# Reading a nanobody interface on a HotDog domain

An isoleucine, a hydrophobic residue set between two glutamates, marks this site on an acyl-CoA thioesterase-like N-terminal HotDog domain-containing protein from Sphingomonadales. The binder is a nanobody. All structures, and all verdicts on whether binding rises, falls or holds, are computed rather than measured.

Target sequence: MPELELPAYARALGIRVHEIEDGVPVLTVDFGPSVEGRPGHYHGGATAGLLENAGYAALRTRLIEEGRAAQMKPVNITVQYLSAGKSQPSFAKGRITRLGRRNANITVEAWQSDRSRPIATAIMNILMG

Starting nanobody: EVQLLESGGGEVQPGGSLRLSCAASGFAISENTMSWYRQAPGKQREWVSTITPRGVTFYAESVKGRFTISRDNAKNTLYLQMSSLRAEDTAVYYCATVLEVLRGGRLEKVKYWGQGTLVTVKP

Structure prediction before any mutation:
């Protein structure tokens, strides 16, 4: 089976697979200069990047398991920032809410120490071709 | 009764190879996501590799290209083939899974761990 590979920009930020939970990748990134926005806090763009990559990872895993080869093109991503990301590791996991032939809808949550209180969420709409 | 039993650990020279096994009972590994973790002395347990029911495999960056997860569904046994071993691979290796278990009329997710098998890579 082919392995899931993250894009170069995600790896440059330090984003990596933390574990596979219920067959879906949980991604993580450590706090550091490459993801810092305001002092001691994640840049919103870094948090959004973590969310987006977790959503892609969830969809890619599902497509691989179904034997589907498809390019994924984002239609949109909507991010809600719920609290500031503190200087500690962040995690994210995507969940497919709809999978059609050409479109997928995905929800994503990011958290730090308390998974029941996400620091951000996203909704992603993706074209597959 | 759910049980996971690891075996195959031992001492090996740098660059060597080992094959770990995890015999599962009480559930079918073919229907569940199976993972390997490891814990080096004085460190927290870390994820190593996972195989899904459909056979999709995942690896921690530190082991990609050197370790291969596989399974034999007929024997209900999970494997980890380790090659090009390095000193930093020295750890106790655990297999693990999450199952839904009926407790008091409710389904609960419970994580099960094996006892672990020690891998020592000599300096």
């Amino acid at each position: 089976m082919p392995e899931l590979e993250l894009p170069a920009y995600a790896r440059a930020l330090g984003i990596r697979v933390h574990e596979i939970e219920d067959g879906v990748p949980v991604l993580t990134v450590d706090f550091g200069p490459s993801v810092e926005g305001r002092p001691g806090h994640y840049h919103g763009g870094a948090t959004a990047g973590l969310l987006e990559n977790a959503g892609y990872a969830a969809l890619r895993t599902r497509l691989i398991e179904e034997g589907r080869a498809a390019q994924m093109k984002p239609v949109n991503i909507t991010v809600q920032y719920l609290s500031a990301g503190k200087s500690q590791p962040s995690f994210a996991k995507g969940r497919i809410t709809r999978l059609g032939r050409r479109n997928a809808n995905i929800t994503v949550e990011a958290w730090q120490s308390d998974r029941s209180r996400p620091i951000a969420t996203a909704i992603m709409n993706i074209l597959m071709g | 009764e759910v049980q996971l039993l690891e075996s195959g650990g031992g001492e090996v020279q740098p660059g060597g190879s080992l094959r770990l096994s995890c015999a599962a009972s009480g559930f079918a590994i073919s229907e569940n996501t199976m993972s390997w973790y490891r814990q080096a002395p004085g460190k927290q347990r870390e994820w190593v590799s996972t195989i899904t029911p459909r056979g999709v495999t995942f690896y921690a960056e530190s082991v990609k290209g050197r370790f291969t997860i596989s399974r034999d569904n007929a024997k209900n046994t999970l494997y980890l083939q380790m090659s090009s071993l390095r000193a930093e691979d020295t750890a106790v290796y655990y297999c693990a899974t999450v199952l839904e278990v009926l407790r008091g009329g409710r389904l609960e997710k419970v994580k099960y761990w094996g006892q672990g098998t020690l891998v020592t890579v000599k300096p």

Numbering is sequential along each chain, not by an antibody scheme. At the start, the binder's framework residue W47 lies against target strand residues V17 to I20, and its Y37 hydrogen-bonds to target E19. CDR2 also meets that isoleucine, I20, and a nearby helix, while CDR3 reaches a loop at target D22.

## V56Y/K109Y

Problem: Binder V56, in CDR2, rests on target E65, and binder K109, in CDR3, forms a salt bridge with target D22. Would V56Y/K109Y be expected to bind less well than the starting design?

Solution: Yes, far weaker binding is predicted, and no reliable pose emerges. Tyrosine cannot supply the charge that pairs with D22, a plausible cause, though bulk at 56 may contribute.

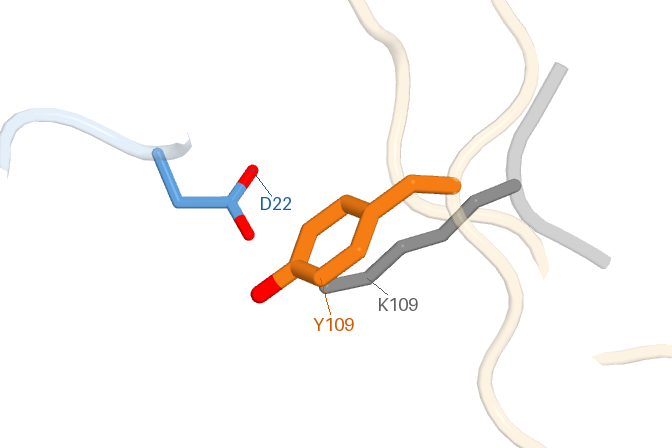
K109Y, overlaid on the earlier pose beside target D22, with the old side chain gray, the new one orange and the target blue. In every panel, a dashed line is a polar contact in that particular model; the discussion ignores those that don't recur across predictions.

## P53R/R54K

Problem: In CDR2, P53 has no lasting target contact and R54 grazes target E65. If the binder carried P53R/R54K, would predicted binding strengthen?

Solution: Yes, it is predicted to strengthen, making this the best design so far. K54 settles against E65, while R53 finds no steady partner. Closer packing or added positive charge near an acidic site could be responsible.

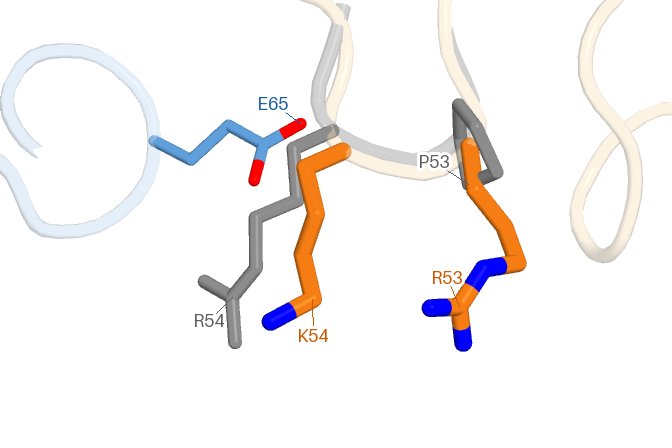
R54K and P53R with target E65.

## G55V/V56H

Problem: Binder G55 makes no steady contact, and V56 now touches target helix residues I64 and E65. Is the target expected to be bound less tightly after G55V/V56H?

Solution: Yes, much less tightly in the prediction, which cannot place this candidate with confidence. A branched valine may strain the CDR2 turn, or polar histidine may suit I64 poorly.

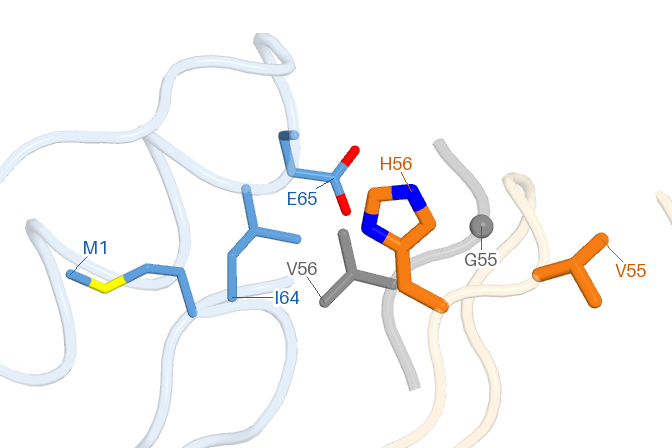
V56H and G55V with target M1, I64 and E65.

## T50D/Y59F

Problem: In CDR2, T50 sits against target I20 and Y59 brushes target E3. Say whether T50D/Y59F raises computed binding.

Solution: It doesn't; computed binding falls sharply, with no dependable pose. Aspartate is the likelier culprit, since it would put a negative charge against a hydrophobic side chain with acidic neighbours, but neither mutation is tested alone.

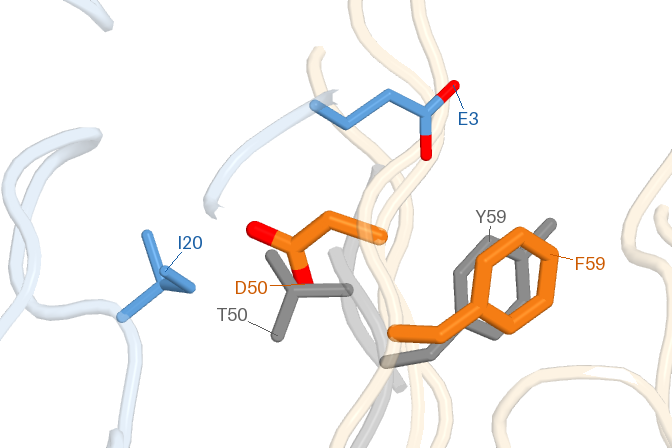
T50D and Y59F with target E3 and I20.

## V56L/F58L

Problem: Binder V56 contacts target I64 and E65, while F58, also in CDR2, spans target L4, I20, P25 and T61. Sort V56L/F58L by prediction: stronger binder, weaker binder or no change.

Solution: Weaker binder, as modelled. L56 adds target P2 and T61, and binder Y37 gains packing against target E19, but L58 keeps only L4 and I20. Leucine probably underfills the space the aromatic ring occupies.

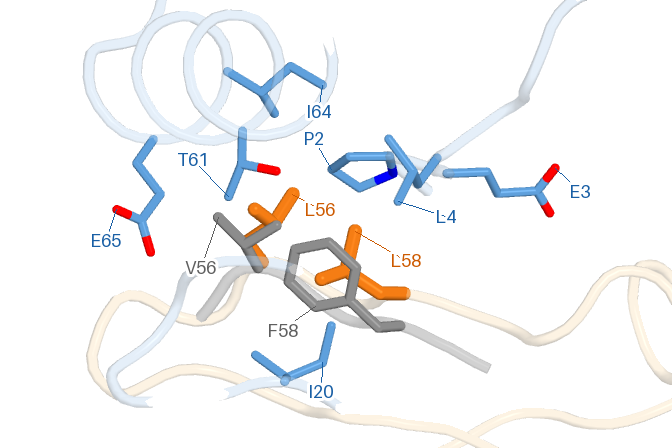
F58L and V56L with target residues including L4, I20, T61 and I64.

## I29V/V56F

Problem: Binder I29, in CDR1, has no steady contact, and V56 leans on target I64 and E65. Would I29V/V56F be expected to bind less well than the best design so far?

Solution: Yes, weaker binding is expected. F56 keeps both partners, but binder T57 loses target M1, binder F58 loses target P25, and binder E61 approaches the like-charged target E5. The large ring may nudge the interface out of register.

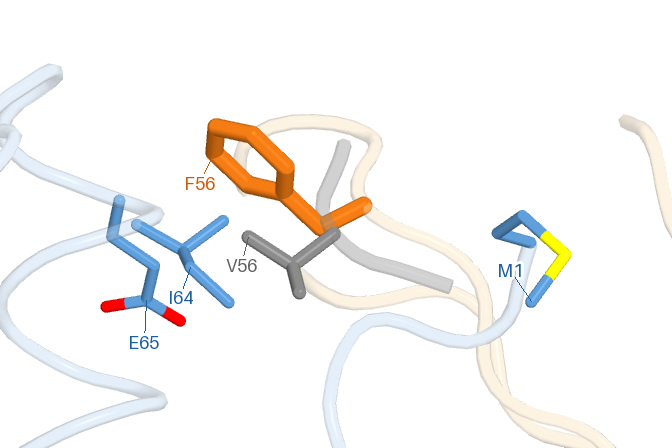
V56F with target M1, I64 and E65.

## T50I/K54R/V56K

Problem: Binder T50 meets target I20, K54 meets target E65, and V56 meets target I64 and E65. With T50I/K54R/V56K, would modelled binding get stronger?

Solution: No, it is predicted to weaken greatly, leaving no trustworthy contacts to read. Isoleucine may crowd I20, or a charged lysine may fit badly beside I64.

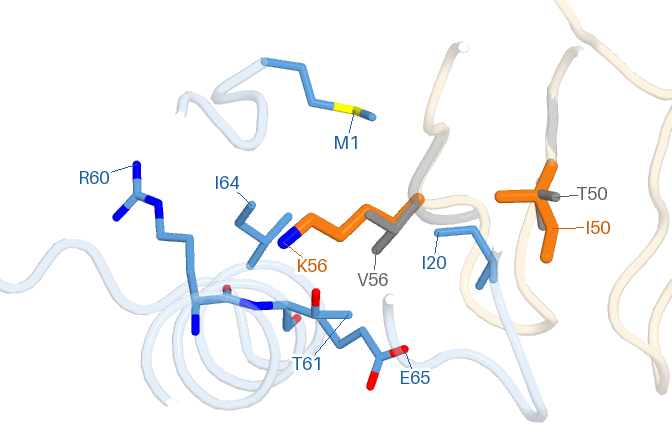
T50I and V56K overlaid on the earlier pose, with target residues including I20, I64 and E65.

## V56L/L102R

Problem: Binder V56 lies against target I64 and E65, while L102, in CDR3, has no regular partner. Will the modelled grip loosen after V56L/L102R?

Solution: No, tighter binding is predicted, and both mutations are carried forward. L56 contacts I64, and binder T52 gains a hydrogen bond to E65, although binder F58 loses target T61. R102 makes no steady contact. Leucine may reseat CDR2 on the helix, or arginine may attract the acidic surface from a distance.

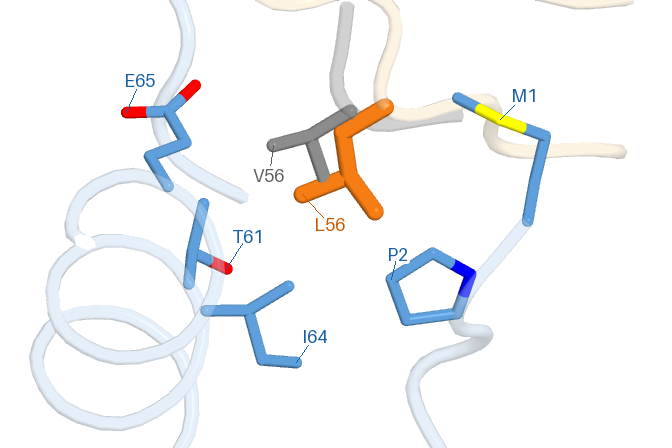
V56L with target M1, P2, T61, I64 and E65.

## T52M/G55T/K109F

Problem: Binder T52 hydrogen-bonds to target E65, G55 skims target M1, and K109 pairs with target D22. Say whether T52M/G55T/K109F raises predicted binding.

Solution: It doesn't; predicted binding drops steeply, and the pose is uncertain. Methionine and phenylalanine can replace neither the hydrogen bond nor the salt bridge, so two target carboxylates probably lose their partners together.

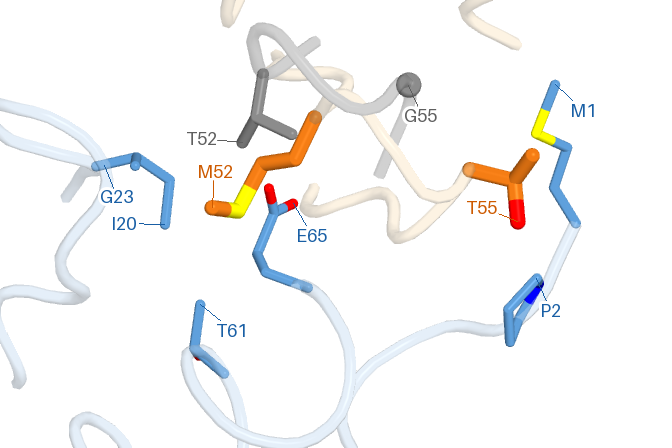
T52M and G55T with target residues including M1, I20 and E65.

## T33I/G55A

Problem: Binder T33, in CDR1, just reaches target G23, and G55 just reaches target M1. Does T33I/G55A belong under stronger, weaker or unchanged predicted binding?

Solution: Predicted binding is about unchanged, so the candidate is not kept. I33 rests on target D22 and A55 on M1. Both apparently fit, but the added contacts bring no evident net benefit.

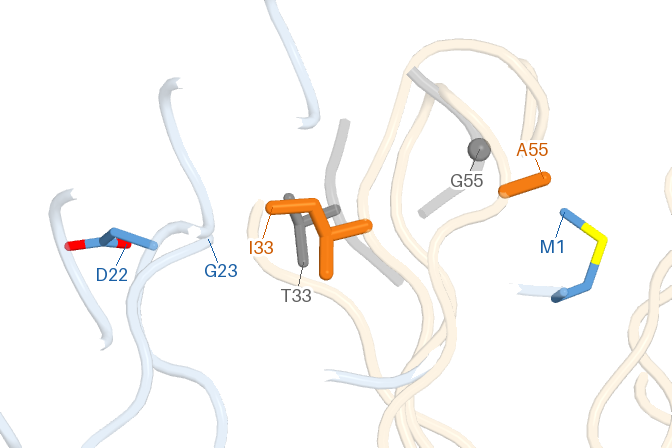
T33I and G55A with target M1, D22 and G23.

## V98K/K109N

Problem: In CDR3, V98 grazes target D22 and K109 makes its salt bridge there. Would V98K/K109N be expected to bind less well?

Solution: Yes, weaker binding is predicted. K98 forms a salt bridge with target E21, as does binder K111 with target E19, but N109 loses D22 and binder T52 loses its bond to target E65. Salt bridges here seem not to be interchangeable.

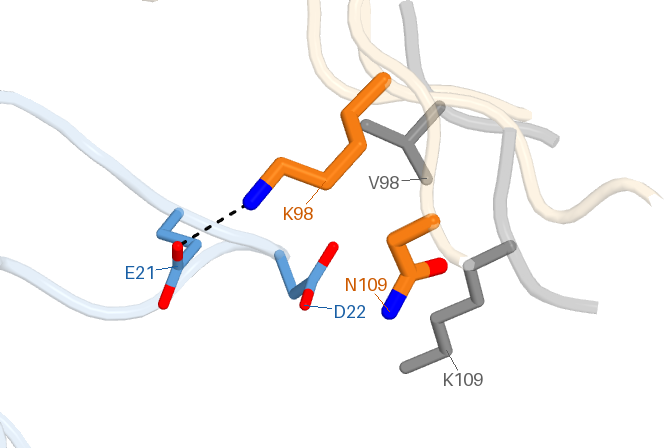
V98K and K109N with target E21 and D22.

## L56V/V98Y

Problem: Binder L56 contacts target I64, and V98 lightly touches target D22. If the binder carried L56V/V98Y, would computed binding strengthen?

Solution: No, it is computed to stay about the same, and the best design so far stands. V56 touches target I64 and E65, while Y98 hydrogen-bonds to target E21 and lies against it and D22. Binder Y37, T52 and F58 also gain packing, so the contacts do not explain the flat result.

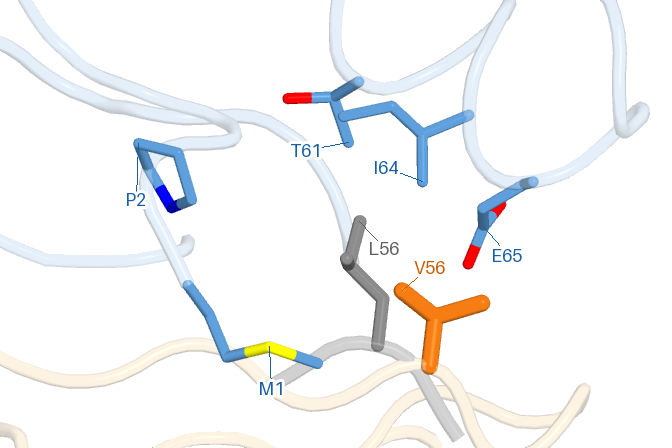
L56V with target M1, P2, T61, I64 and E65.

## I29V/K54R

Problem: Binder I29 lacks a steady partner, and K54 rests on target E65. Is the target expected to be held less tightly after I29V/K54R?

Solution: Yes, a looser hold is expected. R54 keeps that packing and hydrogen-bonds to the E65 backbone, while binder L56 and T57 gain contacts with target E3 and P2, respectively. However, binder Y37 loses its hydrogen bond to target E19, which may outweigh those gains. I29V could share the blame.

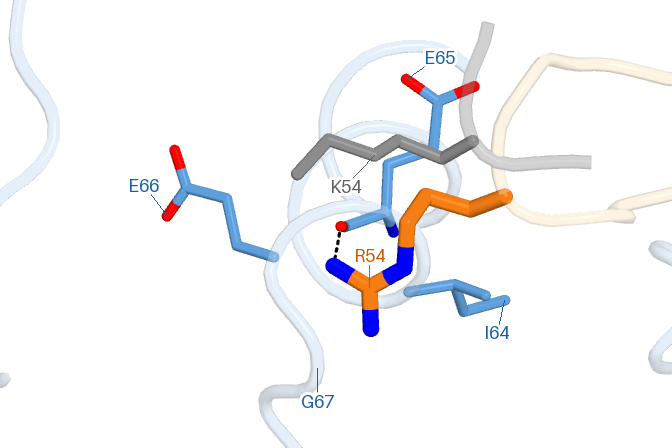
K54R with target I64, E65, E66 and G67.

## T33V/K54R/K109Y

Problem: Binder T33 brushes target G23, K54 contacts target E65, and K109 pairs with target D22. Say whether T33V/K54R/K109Y raises modelled binding.

Solution: It doesn't; modelled binding is far lower, without a credible pose. Every candidate that replaces K109 fares worse, which suggests its salt bridge matters, although other mutations always accompany the change.

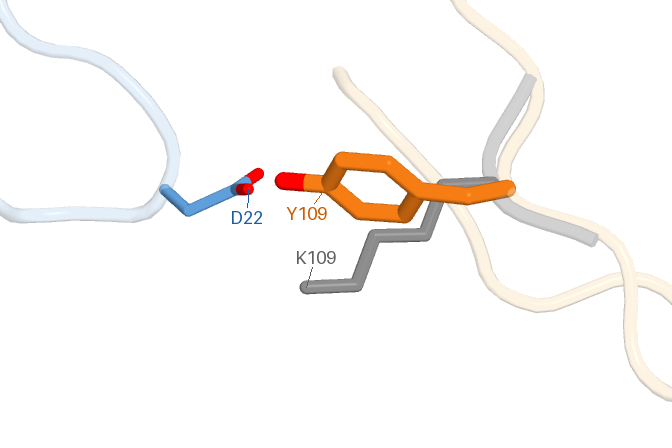
K109Y overlaid on the earlier pose beside target D22.

## T33I/G55A/T57V

Problem: Binder T33 skims target G23, while G55 and T57 in CDR2 only graze target M1. Sort T33I/G55A/T57V by prediction: stronger, weaker or unchanged.

Solution: It is a stronger predicted binder and becomes the best design so far. I33 meets target D22 and A55 meets M1. V57 nestles against target M1 and E3 and makes a backbone-to-backbone hydrogen bond with target P2, while binder Y59 settles on E3.

Because T33I/G55A alone is about neutral, T57V makes the difference in this background. Valine resembles threonine in shape but has a methyl in place of the hydroxyl, which may help the target's N-terminus lie along CDR2.

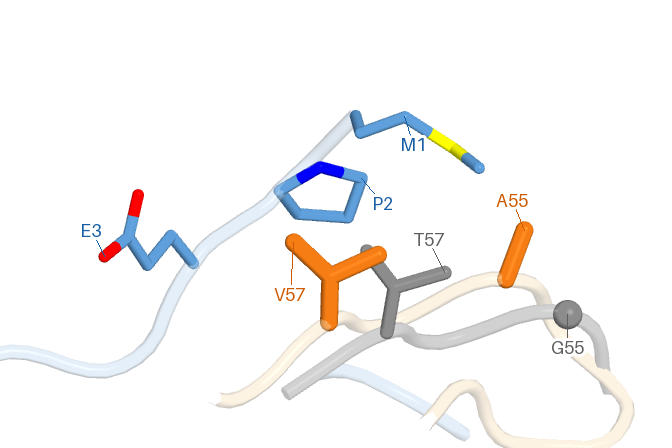
T57V and G55A with target M1, P2 and E3.

## I51R/F58L/Y59L

Problem: In CDR2, I51 touches target M1, F58 covers target L4, I20 and P25, and Y59 touches target E3. Would poorer binding be expected with I51R/F58L/Y59L?

Solution: Yes, much weaker binding is expected. R51 still reaches M1, but L58 loses P25 and L59 has no steady contact. The leucines probably lack the reach of the rings, and arginine may be awkward in a hydrophobic position.

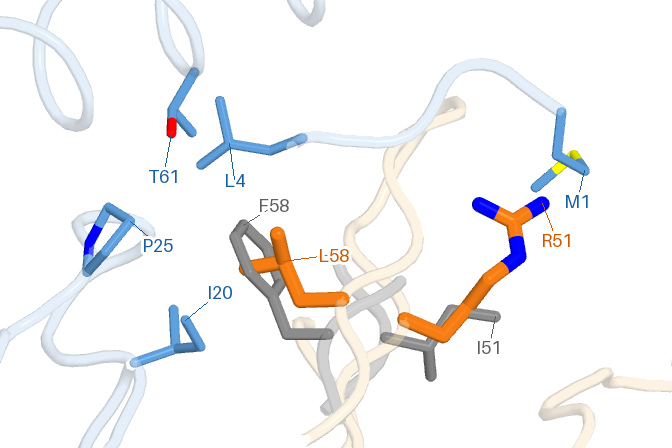
F58L and I51R with target M1, L4, I20, P25 and T61.

## A55K/V57A/Y59A

Problem: Binder A55 contacts target M1, V57 engages target M1, P2 and E3, and Y59 rests on E3. Will predicted binding be less tight after A55K/V57A/Y59A?

Solution: Yes, less tight in the prediction. K55 and A59 have no steady partners, and A57 keeps only M1, losing the backbone bond. Binder K64 picks up E3, while binder L56 loses target T61. Trimming these side chains probably removes support for the target's N-terminus.

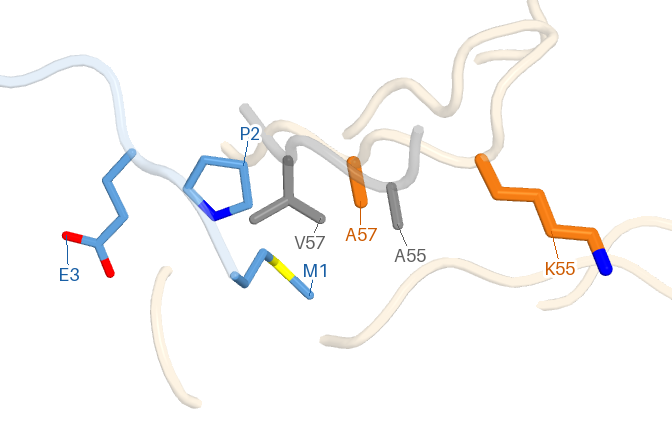
V57A and A55K with target M1, P2 and E3.

## What this target wants from a binder

The overall best design carries T33I/P53R/R54K/G55A/V56L/T57V/L102R. It is predicted to bind far better than the start, with moderate confidence in its interface.

Final nanobody: EVQLLESGGGEVQPGGSLRLSCAASGFAISENIMSWYRQAPGKQREWVSTITRKALVFYAESVKGRFTISRDNAKNTLYLQMSSLRAEDTAVYYCATVLEVRRGGRLEKVKYWGQGTLVTVKP

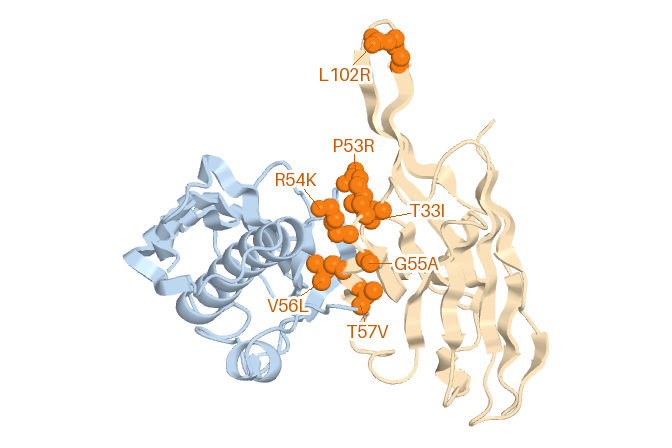
The final complex, with the target pale blue, the binder pale orange and side chains that differ from the start as orange spheres.

The predictions favor surrounding target I20 with the binder's aromatic W47 and F58 and small, uncharged T50. Around this core, they favor specific partners for the acids: binder Y37 for target E19, binder T52 and K54 for target E65, and positively charged binder K109 for target D22.

Along CDR2, they favor a medium aliphatic residue, leucine or valine, at 56 against target I64. Valine at 57, the best-isolated gain, holds the target's N-terminus alongside binder I51, A55 and Y59. Arginines at binder 53 and 102 accompany improvements without steady contacts, so their role is uncertain.

The predictions argue against replacing K109, putting an acid at 50, placing rings or charge at 56, and shrinking 57 through 59, though these warnings rest on combined mutations. Extra contacts at the rim do not appear to repay the loss of established ones.